Q: The target is large ribosomal subunit protein mL49 from Wallemia, possibly just one domain of it: MKITSKALQLYSIARSRTNNLPVYTEYKRGNQISTIIRKVEGDGKSLKQDILTDIPYLDIKLKLPKNQLYINGDHSRQLRQWLESRHF

The starting binder is a nanobody of 118 residues: EVQLVESGGGLVQPGGSLTLSCAASGFTFGIFFYAWYRQAPGKKRELVAGIFSDGRAKYMDSVKGRFTISRDNAKNSVYLQMNSLRAEDTAVYYCAAIQYSVPRINYWGQGTLVTVSS

The predicted pose of the binder on its target:
Amino acid sequence: MKITSKALQLYSIARSRTNNLPVYTEYKRGNQISTIIRKVEGDGKSLKQDILTDIPYLDIKLKLPKNQLYINGDHSRQLRQWLESRHF
Amino acid sequence: EVQLVESGGGLVQPGGSLTLSCAASGFTFGIFFYAWYRQAPGKKRELVAGIFSDGRAKYMDSVKGRFTISRDNAKNSVYLQMNSLRAEDTAVYYCAAIQYSVPRINYWGQGTLVTVSS
């Protein structure tokens, strides 16, 4: 009858088959760089909020219906480290 | 010694206004990103607004259009003007200073309580 305290997560991040986090750098026209977090399952808004709590200067947009986070600039290393600290 | 000291909290009616201040001392003010966070009882601490060293401001959706963050480099101070206050804005408000080169907030203030109640 009782559910343990770890039964719920608002989101999860799936790694690739080669065990890589789905964090990518995209290069756009005008030398613009974005960092993209893909393969977000569940509540992408909560993921965005949790990242901003720890790294408040990031400019993050949640793109729906794809449920992907787009971060202005090249923050891929920092975001991988953040995800690893959360055990993803 | 580095310190952040918040002030300006208090009790206010819904629809009212308050200005929070954060005085910074003991370090070079102009190179940090400053932010206001808040924590309501039983909730996680959340970002409210931030201000870059160049003066650009950012706001979480819940406060856009109602709150304004600003900085005064001559006074080593950061301000949060809060207008159209609502009961859900009730929280302890914290000032924080963050260096861009590190993944977590460097310094926190002790907090100032804002209560919005009729």

How does it sit on the target?

A: All structures and binding effects here are computed, not measured. Numbering is sequential along each chain.

The nanobody gathers around a target loop bearing Pro56 and Tyr57. Binder Phe33 in CDR1 and Ile98 in CDR3 lie against both, while Phe52 in CDR2 and Tyr100 in CDR3 meet the tyrosine. Binder Lys58, in CDR2, hydrogen-bonds to the backbone of target Pro56 and Leu58. From the framework, Tyr37 touches target Thr53 and Pro56 and bonds to the threonine's backbone, Leu47 rests on that same proline, and Met60 reaches target Leu52.

Q: What does Y100F/P103Q, in CDR3, do?

A: It comes out behind in the prediction, so the start remains the incumbent, the best design so far. Binder Tyr100 loses its hydroxyl, and Pro103, which has no stable target contact, loses a ring that may shape the loop. The variant cannot be placed reliably, leaving the cause open.

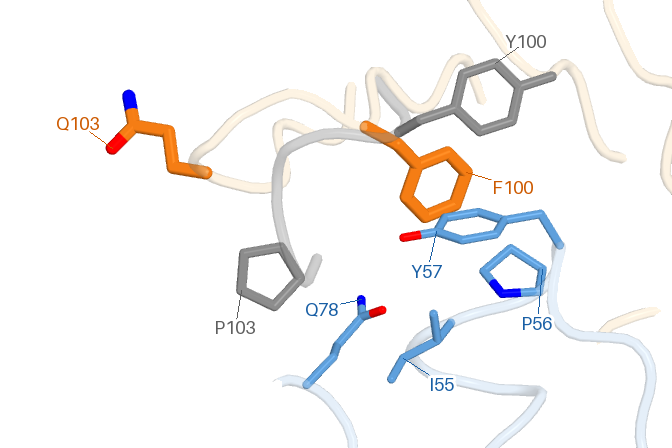
Y100F/P103Q laid onto the earlier pose, with old side chains gray, new ones orange, and target Ile55, Pro56, Tyr57 and Gln78 blue. These views use one predicted model apiece and draw its polar contacts as dashes; a bond that most other predictions lack is treated as absent in the text.

Q: And S101G, in the same loop?

A: The prediction is about level, and the incumbent stays. Binder Ser101 has no lasting contact, whereas Gly101 bonds through its backbone to target Tyr57, and binder Val102 does likewise to target Gln78. Binder Met60 leaves target Leu52, however, so gains and losses may cancel.

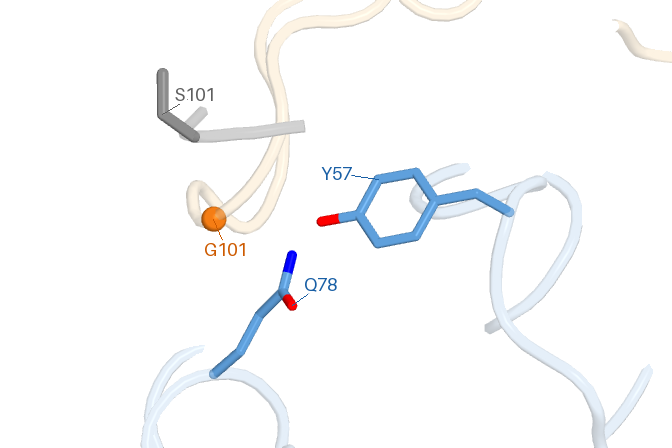
S101G with target Tyr57 and Gln78.

Q: How about I98V, near the start of CDR3?

A: The modelled interface improves, making this the incumbent. Valine is one carbon smaller than isoleucine but still branched and hydrophobic, and it lies against the same target Pro56 and Tyr57. It may fit beside their rings more comfortably, though the contacts show no difference.

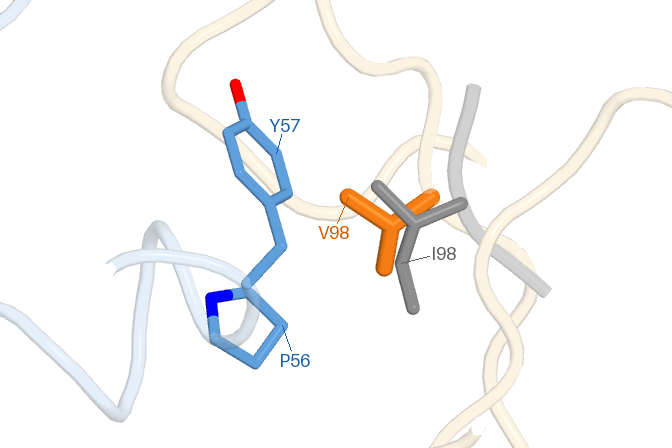
I98V with target Pro56 and Tyr57.

Q: What follows from Y100N/S101R/R104V/N106K, all in CDR3?

A: This variant is more likely to bind, by the model, and all four substitutions carry forward. Binder Asn100 retains contact and hydrogen bonding with target Tyr57, and the Arg101 backbone bonds to target Gln78. Where binder Arg104 only grazes target Asp54, Val104 settles against target Ile55 and Tyr57, a suitably hydrophobic surface. Binder Lys106 adds a bond to the target Asp54 backbone, and Leu47 gains contact with target Leu52. This comparison cannot divide the credit.

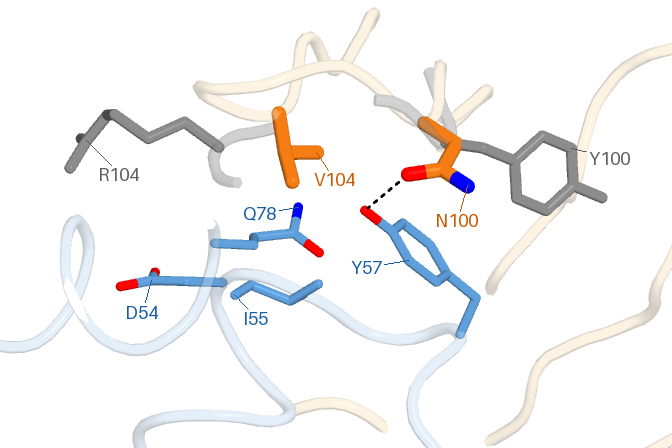
R104V and Y100N with target Asp54, Ile55, Tyr57 and Gln78.

Q: What about F33R/F52R, in CDR1 and CDR2?

A: It is far inferior by the score and is dropped. The incumbent's phenylalanines together cover target Pro56 and Tyr57. Flexible, charged arginines are probably poor replacements against those rings, but there is no dependable pose to show where they go.

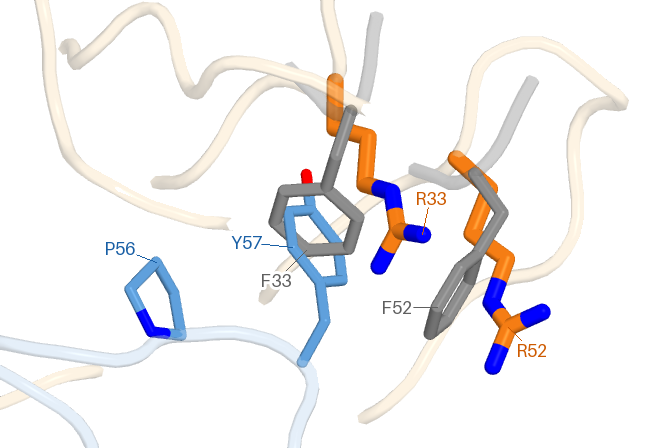
F33R/F52R with target Pro56 and Tyr57.

Q: And F52T/K58A/N100S/V102I, across CDR2 and CDR3?

A: That falls far behind in the prediction, with no trustworthy pose. The binder gives up the Phe52 ring beside target Tyr57 and the Lys58 amine that bonds to the target backbone. It also shortens Asn100, another partner of target Tyr57, and enlarges Val102, which meets target Gln78 and Gln81. Any of these could contribute.

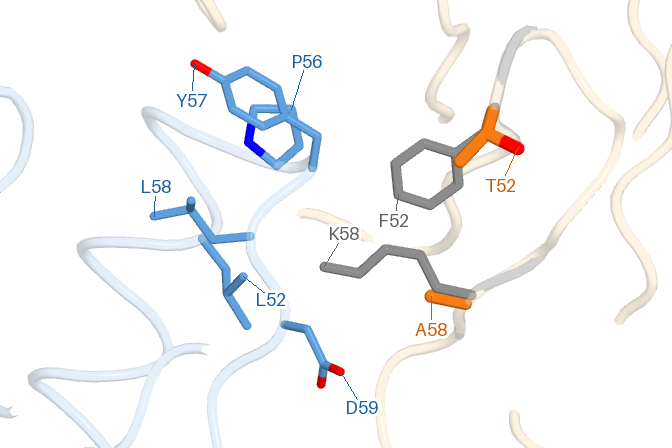
K58A and F52T laid onto the earlier pose, with target Leu52, Pro56, Tyr57, Leu58 and Asp59.

Q: How does V98I/N100Y/V102P/K106N fare in CDR3?

A: The modelled interface deteriorates sharply, so the incumbent stands. Binder Ile98 and Tyr100 still meet the target loop, but Pro102 loses valine's contact with target Gln78 and Gln81, and Asn106 merely brushes target Asp54. Binder Arg101 loses its bond to target Gln78, and Leu47 parts from target Leu52. The damage seems to lie around the edges of the site.

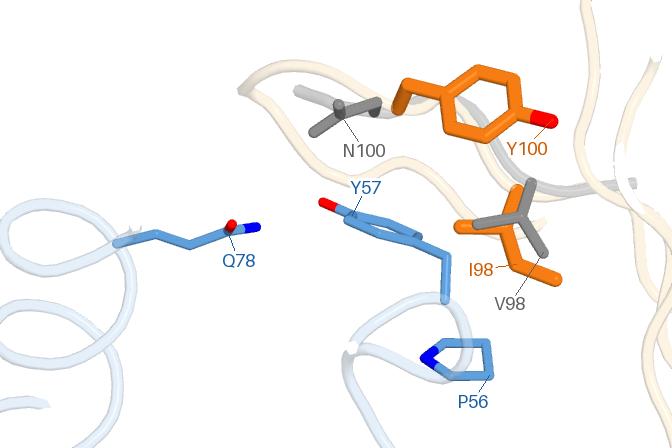
V98I and N100Y with target Pro56, Tyr57 and Gln78.

Q: What happens with the neighbouring pair N100Y/R101G?

A: It comes out ahead in the prediction and becomes the incumbent. Binder Tyr100 rests against target Tyr57 without asparagine's hydrogen bond, and Gly101 keeps the backbone bond to target Gln78, which needs no side chain. A larger residue against the tyrosine or a more pliable turn might help, but the effects are not separated.

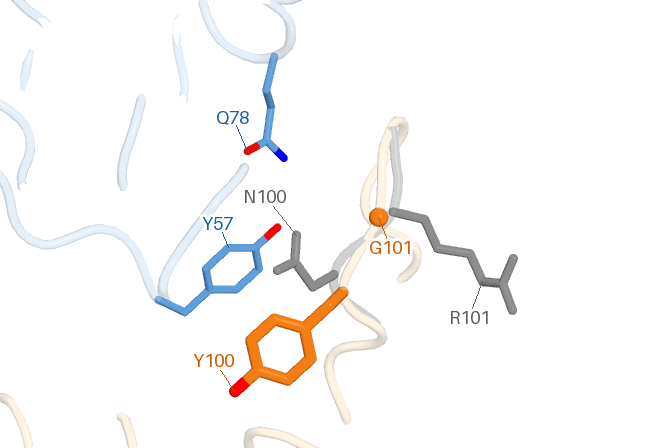
N100Y/R101G with target Tyr57 and Gln78.

Q: And F52W/V98T/Y100L/V102A, in CDR2 and CDR3?

A: By the model, it is much less likely to bind. Binder Trp52, Thr98 and Leu100 all touch target Tyr57, but the more polar Thr98 loses target Pro56. CDR3 appears to shift: Ala102 bonds through its backbone to target Tyr57 and Gln78, Gly101 switches its bond to that tyrosine, and Ile105 engages target Asp54 and Pro56. Meanwhile binder Val104 leaves target Ile55 and Tyr57. The new bonds apparently cannot repay the lost hydrophobic contact.

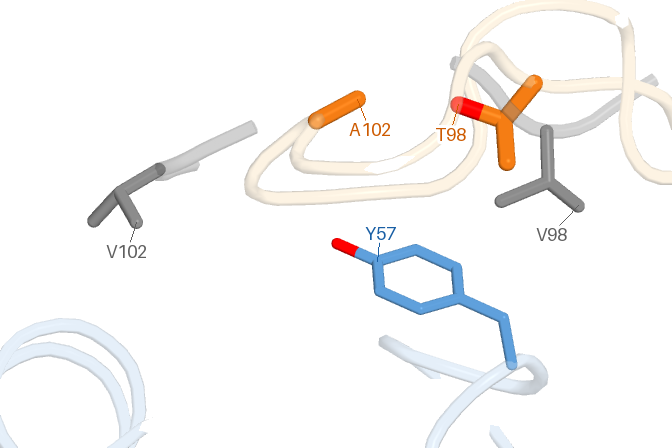
V102A and V98T with target Tyr57, the old binder laid onto the new pose.

Q: What of F33V/F52K/V98I/G101L, spanning all three CDRs?

A: It is far inferior by the score, and no reliable pose emerges. Both binder phenylalanines at the target loop disappear, the larger isoleucine returns beside target Pro56 and Tyr57, and leucine replaces the glycine bonded to target Gln78. Losing the aromatic pair is a plausible cause, though not an isolated one.

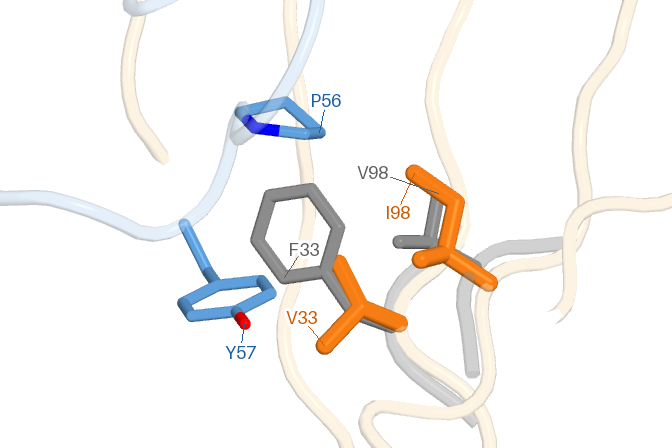
V98I and F33V laid onto the earlier pose, with target Pro56 and Tyr57.

Q: What does K106S do alone, near the end of CDR3?

A: It comes out far behind in the prediction. Serine is probably too short to make lysine's bond to the target Asp54 backbone, and it finds no stable contact. Binder Gly101 trades target Gln78 for Tyr57, Val102 also loses that glutamine, and Val104 loses target Ile55. This suggests that binder Lys106 holds much of CDR3 in place.

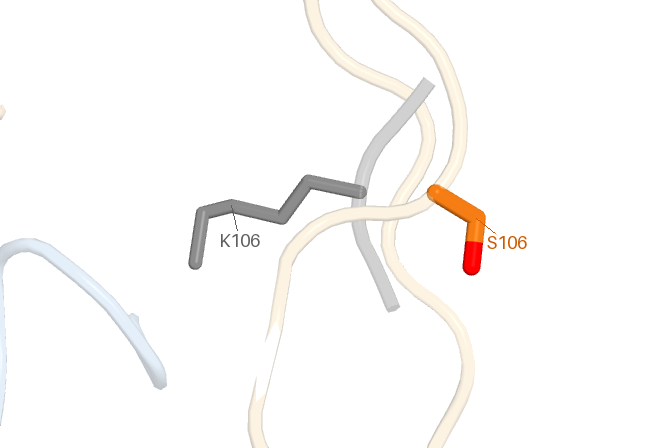
K106S, with the old binder laid onto the new pose.

Q: And K58Y, in CDR2?

A: The modelled interface deteriorates. Binder Tyr58 bonds to the backbone of target Pro56 but misses target Leu58, where lysine reaches both. Elsewhere, binder Asp61 gains a salt bridge with target Lys45, Gly101 a bond to target Tyr57, and Lys106 added contact with target Asp54. These seem not to make up for an amine that can serve neighbouring backbone oxygens at once.

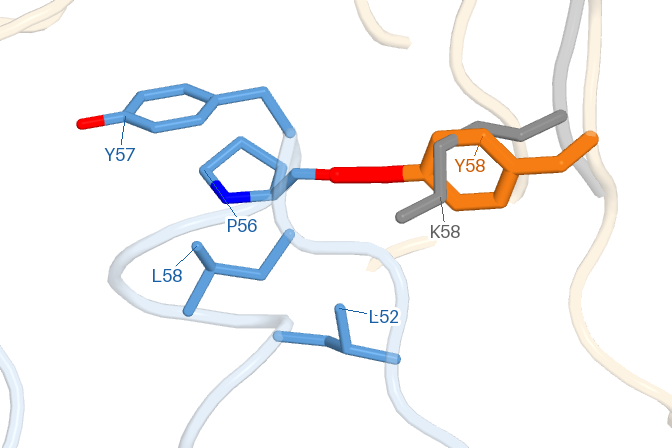
K58Y with target Leu52, Pro56, Tyr57 and Leu58.

Q: How does Y100E, in CDR3, compare?

A: It is roughly even by the score, and the incumbent keeps its tyrosine. Binder Glu100 still lies against target Tyr57, while Gly101 gains a backbone bond to that residue and Lys106 leans on target Asp54. An aromatic ring therefore looks dispensable here, perhaps because glutamate's carbon chain supplies enough contact.

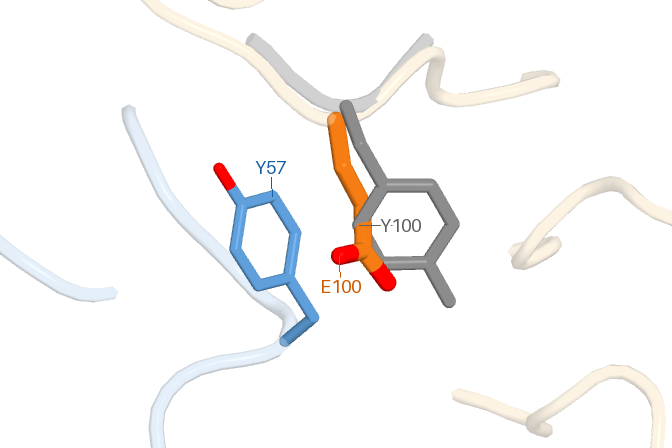
Y100E with target Tyr57.

Q: What about G101Y/V104L, further along that loop?

A: This variant is less likely to bind, by the model. Binder Tyr101 loses glycine's bond to target Gln78 and finds no lasting partner, and Val102 also leaves that glutamine. Binder Leu104 keeps valine's contacts with target Ile55 and Tyr57. Extra bulk at either position could displace the loop's tip.

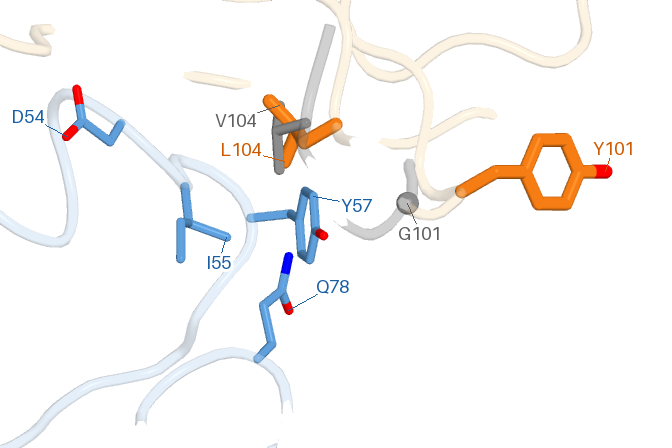
V104L and G101Y with target Asp54, Ile55, Tyr57 and Gln78.

Q: And K58L/Y100L, in CDR2 and CDR3?

A: The prediction puts it far behind. Both binder leucines touch target Tyr57, but the Leu58 side chain cannot hydrogen-bond, and the links to the target Pro56 and Leu58 backbone vanish. That loss is a likely contributor, given K58Y, although Y100L may share the blame.

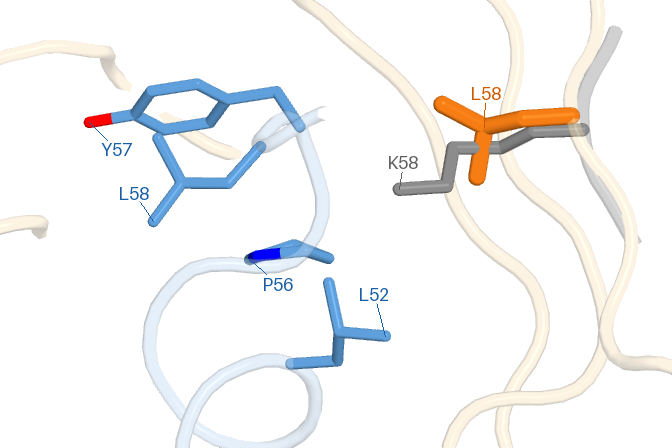
K58L with target Leu52, Pro56, Tyr57 and Leu58.

Q: What does G101N do alone?

A: The modelled interface fares about the same, so glycine stays. Binder Asn101 only skims target Tyr57 and Gln78, without the backbone bond to the glutamine. Neither glycine nor that bond appears essential.

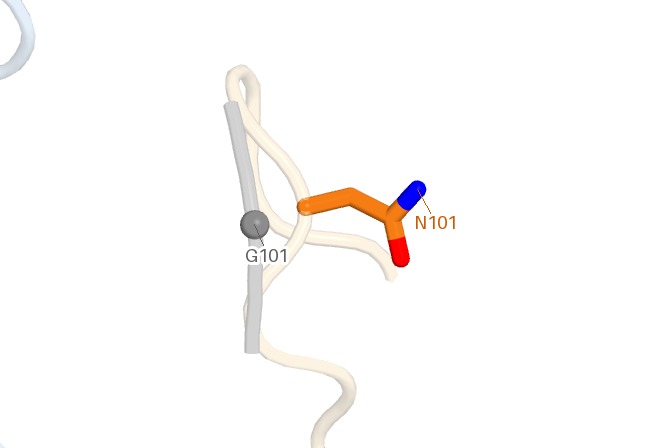
G101N in close-up.

Q: How about F33L/K58F/Y100H/V102T, across the three CDRs?

A: By the score, it is far inferior. Binder Leu33 keeps target Tyr57 but loses target Pro56, and Phe58 touches that proline without lysine's hydrogen bonds. Binder His100 stays against target Tyr57, while Thr102 only grazes target Gln78 and Gln81. Several attachments weaken together, so no single substitution can be blamed.

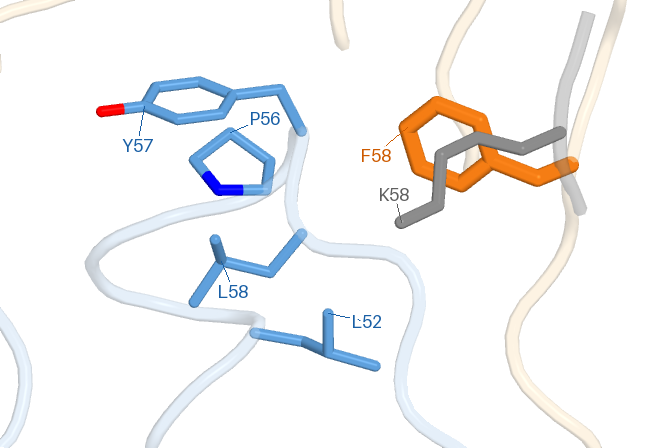
K58F with target Leu52, Pro56, Tyr57 and Leu58.

Q: And V104L on its own?

A: It comes out behind in the prediction. Binder Leu104 meets target Ile55 and Tyr57 just as valine does, so the contacts do not explain the drop; the compact valine may simply fit better. This substitution could also account for the setback with G101Y/V104L.

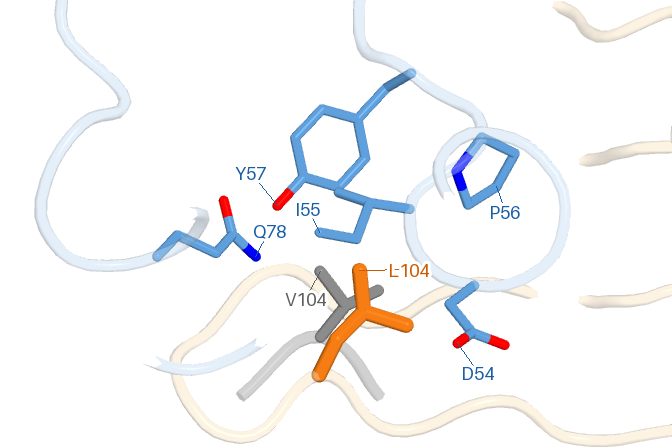
V104L with target Asp54, Ile55, Pro56, Tyr57 and Gln78.

Q: Which design is best overall?

A: The incumbent established by N100Y/R101G, which differs from the start by I98V/S101G/R104V/N106K: EVQLVESGGGLVQPGGSLTLSCAASGFTFGIFFYAWYRQAPGKKRELVAGIFSDGRAKYMDSVKGRFTISRDNAKNSVYLQMNSLRAEDTAVYYCAAVQYGVPVIKYWGQGTLVTVSS

It comes out far ahead of the start in the prediction, with moderate confidence in the modelled interface. It remains centred on target Pro56 and Tyr57, and its framework Lys44 also forms a salt bridge with target Asp50.

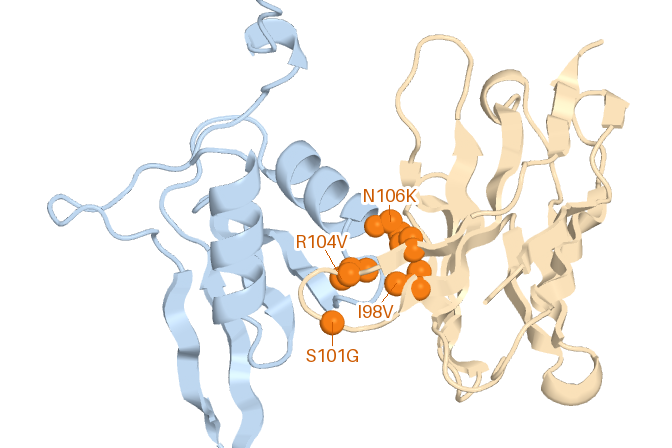
The final complex, with the target pale blue, the binder pale orange, and side chains that differ from the start as orange spheres.

Q: What does this target want from a binder?

A: The predictions favor hydrophobic cover over target Ile55, Pro56 and Tyr57, flanked by hydrogen bonds to the target backbone. Binder Lys58 and Lys106 supply such bonds, and replacing either alone sets the design back. Compact valines suit binder positions 98 and 104, where isoleucine and leucine, respectively, do worse. Binder Phe33 and Phe52 look worth keeping, although they change only alongside other substitutions, as does Val102 beside target Gln78. Framework Tyr37, Leu47 and Met60 extend the contact but are never varied.

There is more freedom at binder position 100, which accepts glutamate, and 101, which accepts asparagine. The predictions argue against losing either lysine, enlarging the valines at 98 and 104, or trading the phenylalanines for small or charged residues. Added contacts alone are a poor guide, since several variants gain hydrogen bonds or a salt bridge and still fall behind.